Fitting a minibinder to an Rrf2 family protein

How does a small helical protein grip a surface that mixes greasy side chains, charges of both signs and exposed backbone? That is the problem at this site on an Rrf2 family protein from Micromonosporaceae. Nonpolar patches need covering, while polar groups that lose their water need new partners. The structures and binding effects described here are all computed, and none is measured.

Target sequence: MIRQVGPIPVRTDYAVRALATLAAHAPASVKAQLLAETHHIPLSYLYDVLSDLRRSELVHSQRGTDGGFTLTRAPSEITLGDVVRALDGAPGSGPPLRQRNESPDGLALRLQELWTAADTATMRVWDGVTLADLTGDRG

Starting binder, 82 residues: QTFKELFKKRMAEEEDEEFKEELKKAYKALEKWEKKKGLKDIKSLKAFNEFMEYYFQNKAMSEEEEKRFIKMFKEFEKKFQQ

Structure prediction before any mutation:
């Protein structure tokens, strides 16, 4: 019996595809339009993704006619967790503080703790997988 | 509907005077780029994408300006494909 897992978020899928192509072309830069064409991503959406990746220092952008995008470090040093965090913000944005006069039974707090623990376990898995694991030496 | 028509409409709708000036500069860059490429009245997604890449690769802009341009180009892309 297999529990159905939801689809990969589109932004994560596009980000990983773009990063894989950058890894394959390293150290040469790759233009955003080539990334968009290769992976069938709307160019404007790809710029949105690349902006997030640049802000999180996973890519550099180089201006000029011969410019483009490159990885900031080796593919073995970039985890899937790094990519997820770059797209969704810091994972340390914990649950809202419980307000003082909320229900005293604690069930909501306990359920939130369980959801947080599951998320942490998920991120631990993603932090164990590098871009190199996903793209370079698939066996 | 042409890329310049979308651009003019967006400029007319903009209420932030600082960003409106950046839109005017971008519109002038589009006109020069069209002339350089021998294009007139861009209607294709391909030509639209070529200008977008040219502009983002050659225009220095703040992160906030970049986000605003990205948002605008995303809206144009949707309308341009229709």
């Amino acid at each position: 019996m297999i529990r159905q897992v939801g689809p990969i978020p589109v932004r994560t899928d596009y980000a990983v595809r773009a990063l894989a192509t950058l890894a394959a072309h390293a150290p040469a830069s790759v233009k955003a339009q080539l990334l968009a064409e290769t992976h069938h991503i709307p160019l404007s959406y790809l710029y949105d993704v690349l902006s997030d990746l640049r802000r999180s220092e996973l890519v550099h952008s180089q201006r000029g006619t011969d410019g483009g995008f490159t990885l900031t470090r080796a593919p073995s040093e970039i985890t899937l967790g790094d990519v997820v965090r770059a797209l969704d913000g810091a994972p340390g944005s914990g649950p809202p503080l419980r307000q003082r006069n909320e229900s005293p039974d604690g069930l909501a707090l306990r359920l939130q703790e369980l959801w947080t623990a599951a998320d942490t376990a998920t991120m631990r898995v993603w932090d164990g997988v590098t871009l190199a694991d996903l793209t370079g030496d698939r066996g | 509907q042409t890329f310049k028509e979308l651009f003019k409409k967006r400029m007319a709708e903009e209420e932030d005077e600082e960003f409106k000036e950046e839109l005017k500069k971008a519109y002038k860059a589009l006109e020069k780029w069209e002339k350089k490429k021998g294009l007139k009245d861009i209607k294709s997604l391909k030509a639209f994408n070529e200008f977008m890449e040219y502009y983002f690769q050659n225009k220095a802009m703040s992160e906030e300006e970049e986000k605003r341009f990205i948002k605008m180009f995303k809206e144009f892309e949707k309308k341009f494909q229709q």

The binder meets the target with helices 3 and 4. Each mutant is made from, and compared with, the best design so far, called the template.

Problem: What happens on changing glutamate 53 to lysine in helix 3 and lysine 74 to arginine in helix 4?

Solution: Predicted binding is far weaker, and the mutant cannot be placed reliably. In the template, Glu53 lies against the target's Lys31 and Gln33 and hydrogen-bonds to the backbone of Ala32 and Gln33, while Lys74 pairs with the target's Asp48. A positive charge near Lys31 may be unwelcome, but this pair cannot separate the two mutations.

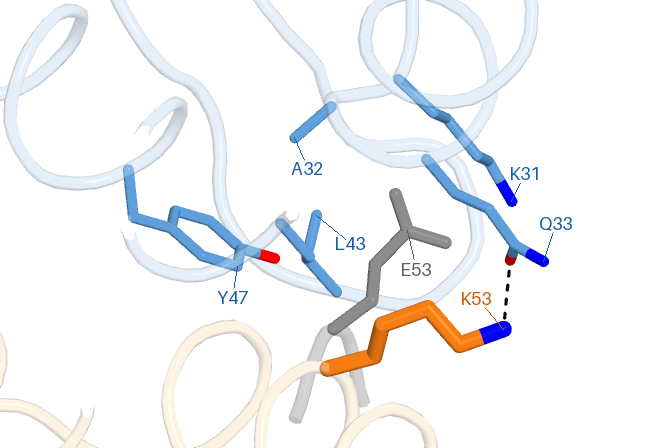
Glutamate 53 to lysine near the target's Lys31, Ala32 and Gln33, with the old side chain gray, the new one orange and target residues blue. In every panel, a dashed line is a polar contact in that particular model; the description keeps to bonds found in a majority of the models.

Problem: How does isoleucine 70 to alanine, in helix 4, fare?

Solution: It is predicted to bind much worse, with no dependable docking position. Ile70 rests on the target's Tyr47 and Asp48, and alanine's lone methyl group is probably too small to fill that space.

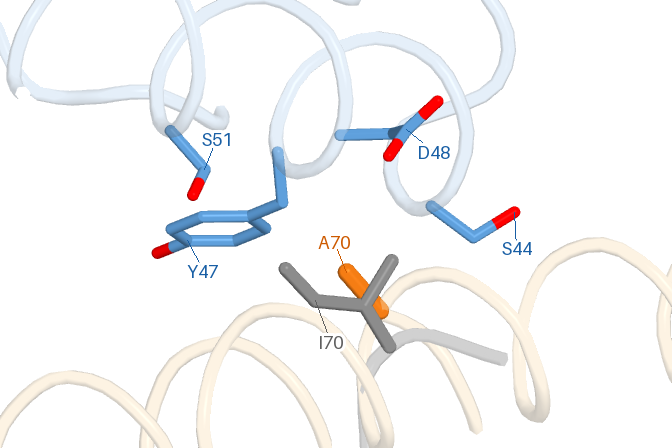
Isoleucine 70 to alanine, with the target's Ser44, Tyr47, Asp48 and Ser51.

Problem: What about lysine 46 to glutamine in helix 3, with glutamate 77 to tyrosine in helix 4?

Solution: The pair is predicted to be very harmful, leaving the binder's position uncertain. Lys46 only grazes the target's Gln33, whereas Glu77 contacts Pro42 and hydrogen-bonds to Ser44. A bulky ring may not suit that polar role, though neither mutation is tested alone.

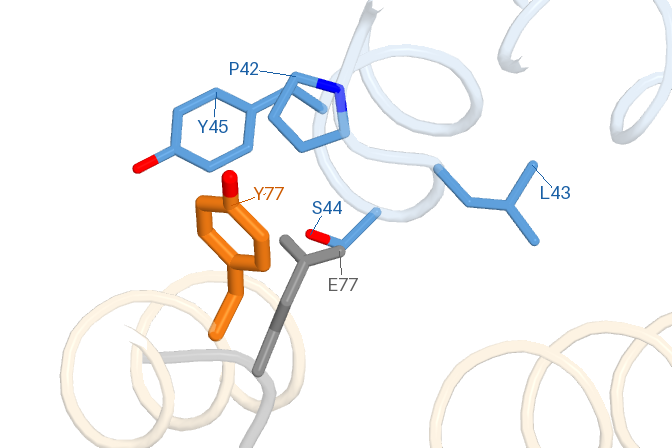
Glutamate 77 to tyrosine beside the target's Pro42, Leu43, Ser44 and Tyr45.

Problem: What follows from glutamine 57 to tyrosine, in helix 3, plus lysine 74 to serine?

Solution: Affinity is expected to fall sharply, and no trustworthy arrangement emerges. Gln57 hydrogen-bonds to the target's Lys31 and the backbone of Gly64 and Gly67. Tyrosine might crowd this loop, and serine cannot replace Lys74's salt bridge to the target's Asp48.

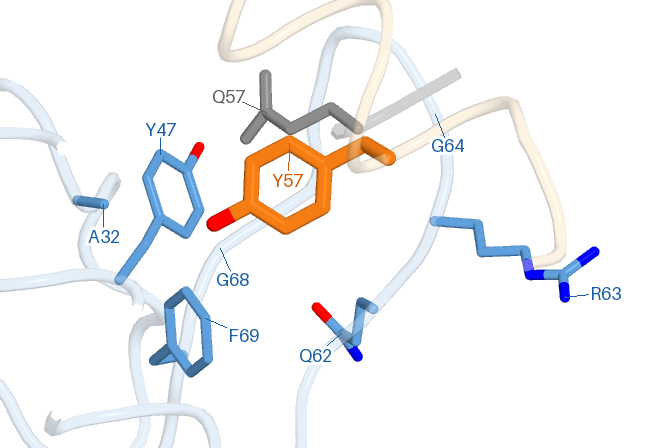
Glutamine 57 to tyrosine near the target's Tyr47, Gln62, Arg63 and Gly64.

Problem: What do glutamate 50 to arginine, in helix 3, and lysine 59 to tryptophan, in the following loop, do?

Solution: They are predicted to destabilize the complex. Position 50 brushes the target's Gln33 either way, and Trp59 loses lysine's faint contact with the target's Arg63. Elsewhere, the binder's Gln57 lets go of Lys31 and its Glu77 leaves Pro42, while its Glu63 and Glu66 gain contacts with Arg55 and Ser51. These mixed shifts offer no clear explanation.

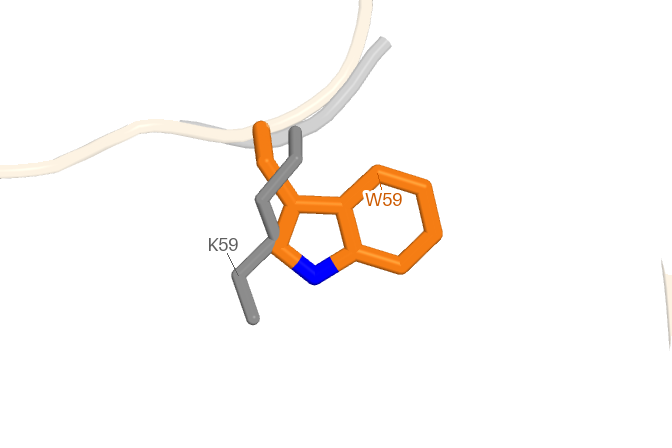
Lysine 59 to tryptophan, with no target residue near enough to draw.

Problem: What is the effect of glutamate 53 to tyrosine with glutamate 77 to isoleucine?

Solution: The mutant is predicted to bind far worse and cannot be positioned with confidence. Both carboxylates hydrogen-bond to the target in the template, Glu53 to the backbone of Ala32 and Gln33, and Glu77 to Ser44. Either loss could matter.

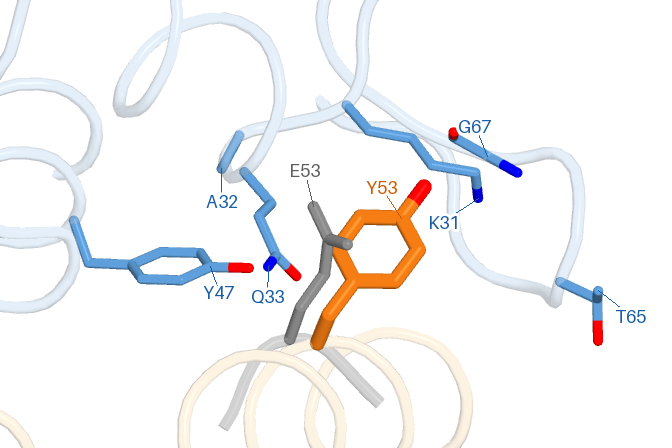
Glutamate 53 to tyrosine, laid onto the template's pose beside the target's Lys31, Ala32 and Gln33.

Problem: How does the shorter amide of glutamine 57 to asparagine compare?

Solution: It is predicted to be harmless but no help, so the template stays. Asn57 gives up the hydrogen bonds to the target's Lys31 and Gly67 but keeps the backbone-to-backbone bond with Gly64. The lost bonds apparently add little here.

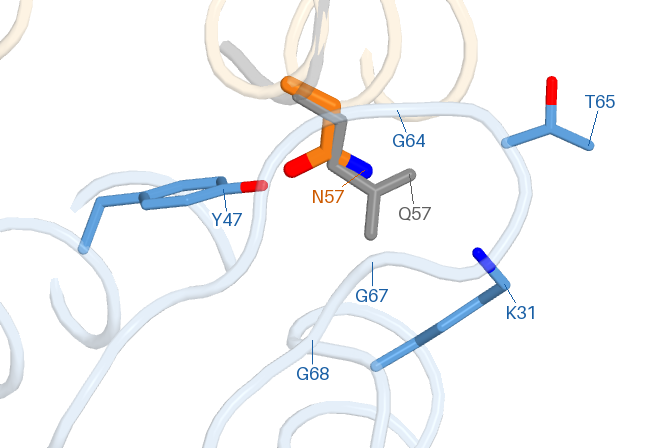
Glutamine 57 to asparagine, with the target's Lys31, Gly64 and Gly67.

Problem: What does lysine 74 to arginine do alone?

Solution: Predicted binding is stronger, and this mutant becomes the template. Arg74 keeps the Asp48 salt bridge and Ser44 contact and also reaches the target's Tyr45. Its broad, flat guanidinium group may fit well enough to offset the like charge of the target's nearby Arg11. Meanwhile, the binder's Phe73 settles on Leu43 and Ser44 as its Met52 leaves them and Tyr47. This outcome points to Lys53 as the trouble in the first mutant.

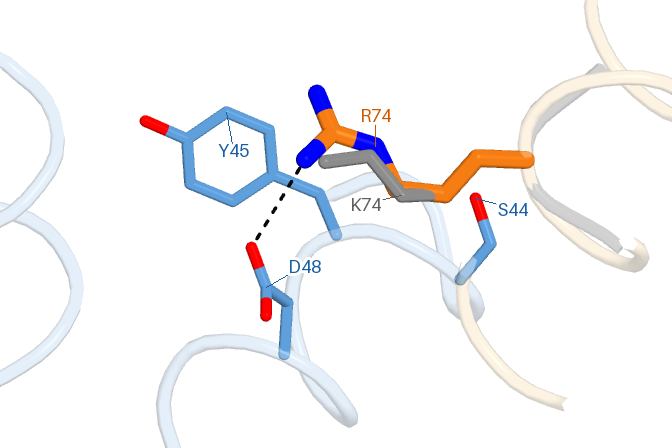
Lysine 74 to arginine against the target's Ser44, Tyr45 and Asp48.

Problem: What comes of phenylalanine 56 to methionine, in helix 3?

Solution: It is expected to reduce affinity. Both side chains touch the target's Tyr47, but a flexible chain probably matches that ring less well than another aromatic ring does. The binder's Met52 also regains its contacts, and Phe73 withdraws.

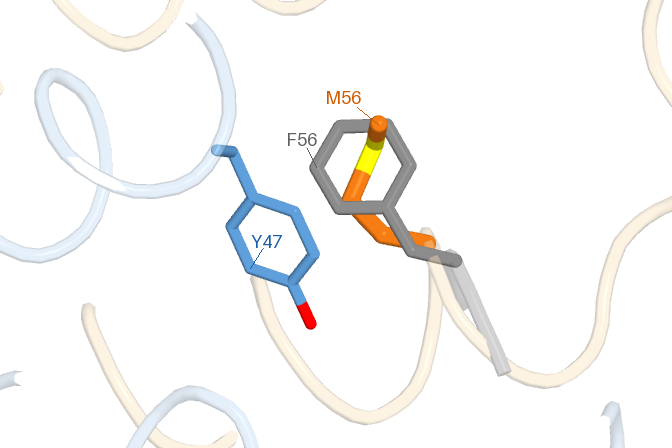
Phenylalanine 56 to methionine next to the target's Tyr47.

Problem: And phenylalanine 56 to methionine combined with arginine 74 to lysine?

Solution: Predicted binding is weaker than the template's. Met56 stays on the target's Tyr47 and adds a backbone hydrogen bond to Arg63, while Lys74 holds Asp48 but misses Tyr45. The result agrees with the single mutants, which favor phenylalanine and arginine.

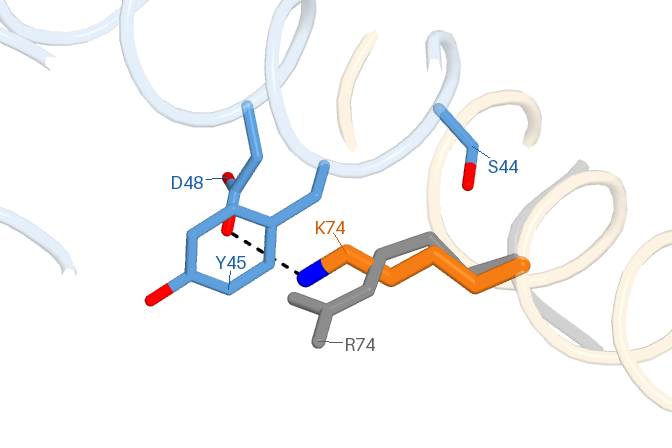
Arginine 74 to lysine, with the target's Ser44, Tyr45 and Asp48.

Problem: How does glutamine 57 to asparagine behave now that Arg74 is present?

Solution: This time it is predicted to be harmful. The template's Gln57 makes the backbone bond to the target's Gly64, whereas Asn57 only skims Lys31 and residues 62 to 64. That bond survived in the earlier asparagine mutant, which may explain the difference.

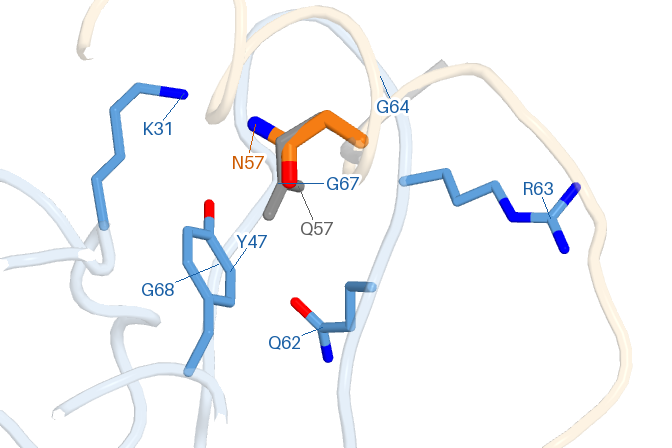
Glutamine 57 to asparagine near the target's Lys31, Gln62, Arg63 and Gly64.

Problem: What about glutamate 50 to asparagine, with alanine 60 to aspartate in the loop?

Solution: Predicted binding is essentially unchanged, and neither mutation is kept. Asn50 gains a hydrogen bond to the target's Gln33, and Asp60 turns a glancing contact with Arg63 into a salt bridge. Such bonds may barely repay the cost of displacing water.

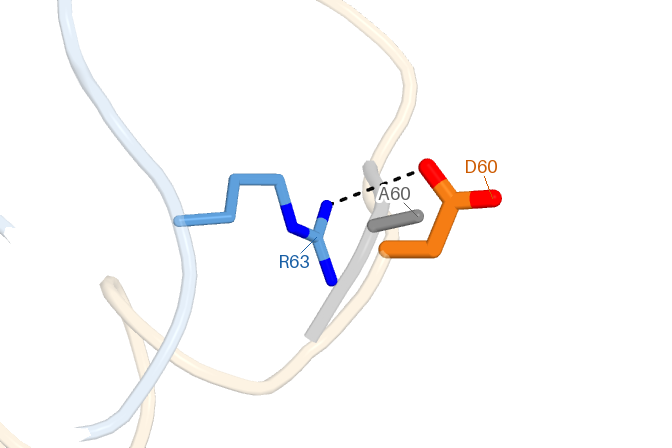
Alanine 60 to aspartate beside the target's Arg63.

Problem: What results from lysine 59 to valine, with glutamate 63 to aspartate in helix 4?

Solution: The pair is predicted to stabilize the complex, and both mutations join the template. The binder's Glu63 hardly reached the target's Arg55, but Asp63 forms salt bridges with Arg54 and Arg55 and a backbone hydrogen bond to Arg55. Val59 loses a backbone bond to the target's Arg63. The new charge pairing is a plausible cause, although neither mutation is isolated. Met52 again takes over from Phe73, a swap that also occurs in mutants predicted to bind worse.

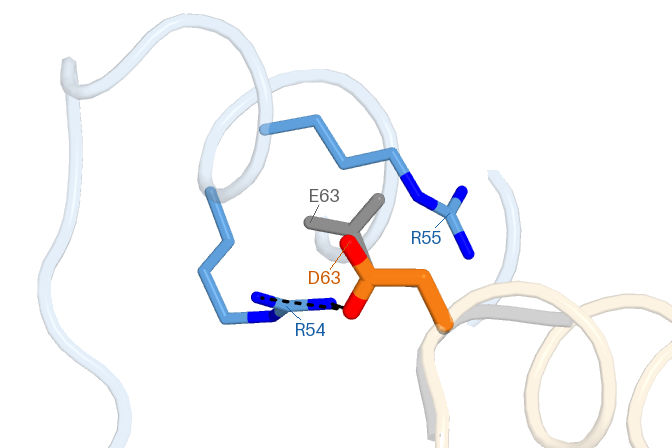
Glutamate 63 to aspartate facing the target's Arg54 and Arg55.

Problem: What happens with phenylalanine 56 to aspartate and, in helix 4, phenylalanine 73 to tyrosine?

Solution: Affinity is expected to drop steeply. Asp56 still touches the target's Tyr47 and gains a backbone bond to Arg63. Tyr73 covers Leu43, Ser44 and Tyr47, while the binder's Met52 loses all three. Trading a ring for a charge against Tyr47 is probably costly, but Tyr73 may contribute.

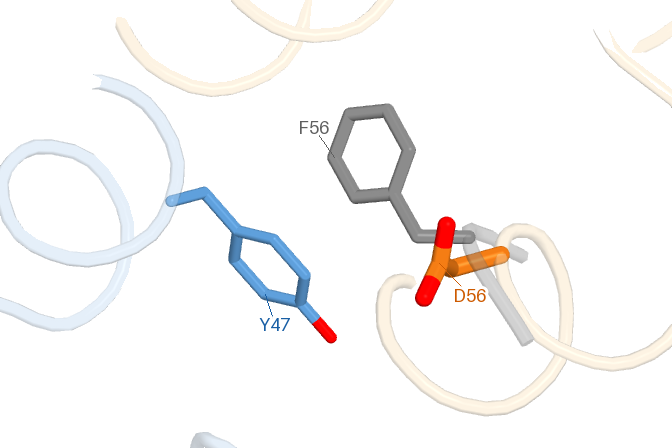
Phenylalanine 56 to aspartate next to the target's Tyr47.

Problem: How do glutamate 53 to valine and isoleucine 70 to threonine fare together?

Solution: They are predicted to bind much worse. Val53 cannot make glutamate's hydrogen bonds to the target's backbone. Thr70 still contacts Tyr47 and Asp48 but is smaller and more polar, and the binder's Glu66 loses its salt bridge to Arg55. Both mutations could share the cost.

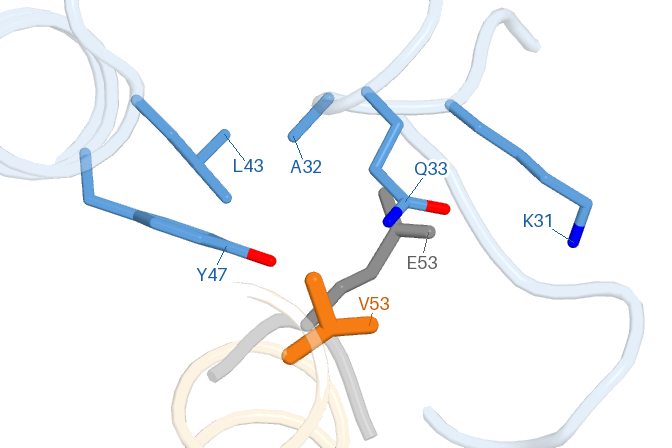
Glutamate 53 to valine, with the target's Lys31, Ala32, Gln33 and Leu43.

Problem: What does glutamate 53 to threonine do by itself?

Solution: Predicted binding is far weaker. Thr53 hydrogen-bonds to the target's Gln33 but loses the Ala32 bond and the Lys31 contact. Glutamate's reach and negative charge seem to matter, consistent with every replacement tried here.

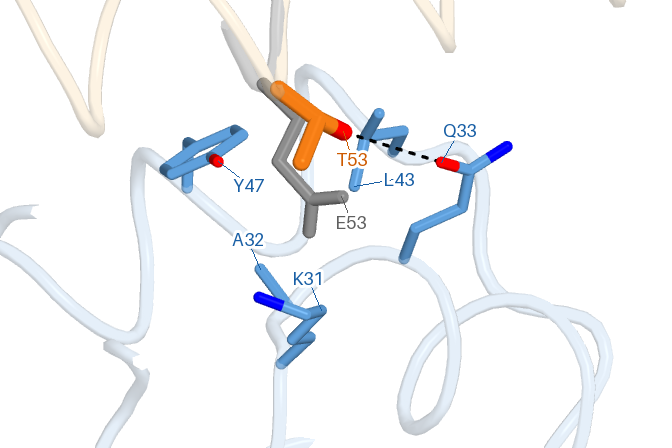
Glutamate 53 to threonine near the target's Lys31, Ala32 and Gln33.

The best design carries lysine 74 to arginine, lysine 59 to valine and glutamate 63 to aspartate. It is predicted to bind far better than the start, through a confidently modelled interface.

Final binder: QTFKELFKKRMAEEEDEEFKEELKKAYKALEKWEKKKGLKDIKSLKAFNEFMEYYFQNVAMSDEEEKRFIKMFREFEKKFQQ

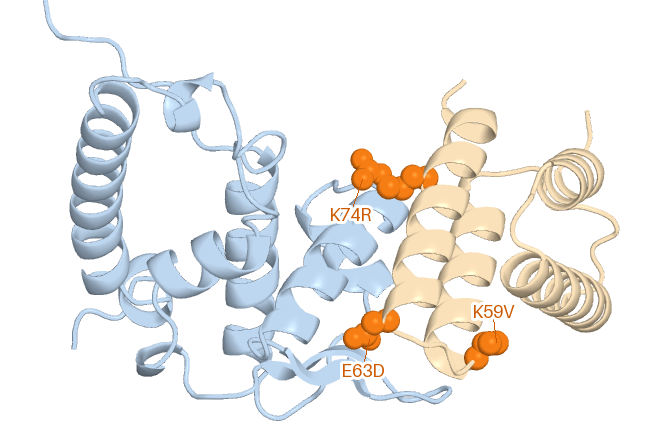
The final complex, with the target pale blue, the binder pale orange and side chains that differ from the start as orange spheres.

The predictions favor a nonpolar center ringed by well-placed polar groups. The target's Tyr47 is best served by an aromatic ring at binder position 56 and a bulky hydrophobe at 70, with Met52 alongside. The binder's Glu53 satisfies the backbone of Ala32 and Gln33, Gln57 holds the glycine-rich loop, and arginine outdoes lysine at 74, opposite Asp48. The acids at binder positions 63 and 66 meet Arg54 and Arg55, and Glu77 bonds to Ser44, though these lack individual tests.

The predictions argue against replacing Glu53, shrinking Ile70 or removing the ring of Phe56. They also caution against judging by new bonds alone, since those added at positions 50 and 60 bring no predicted gain.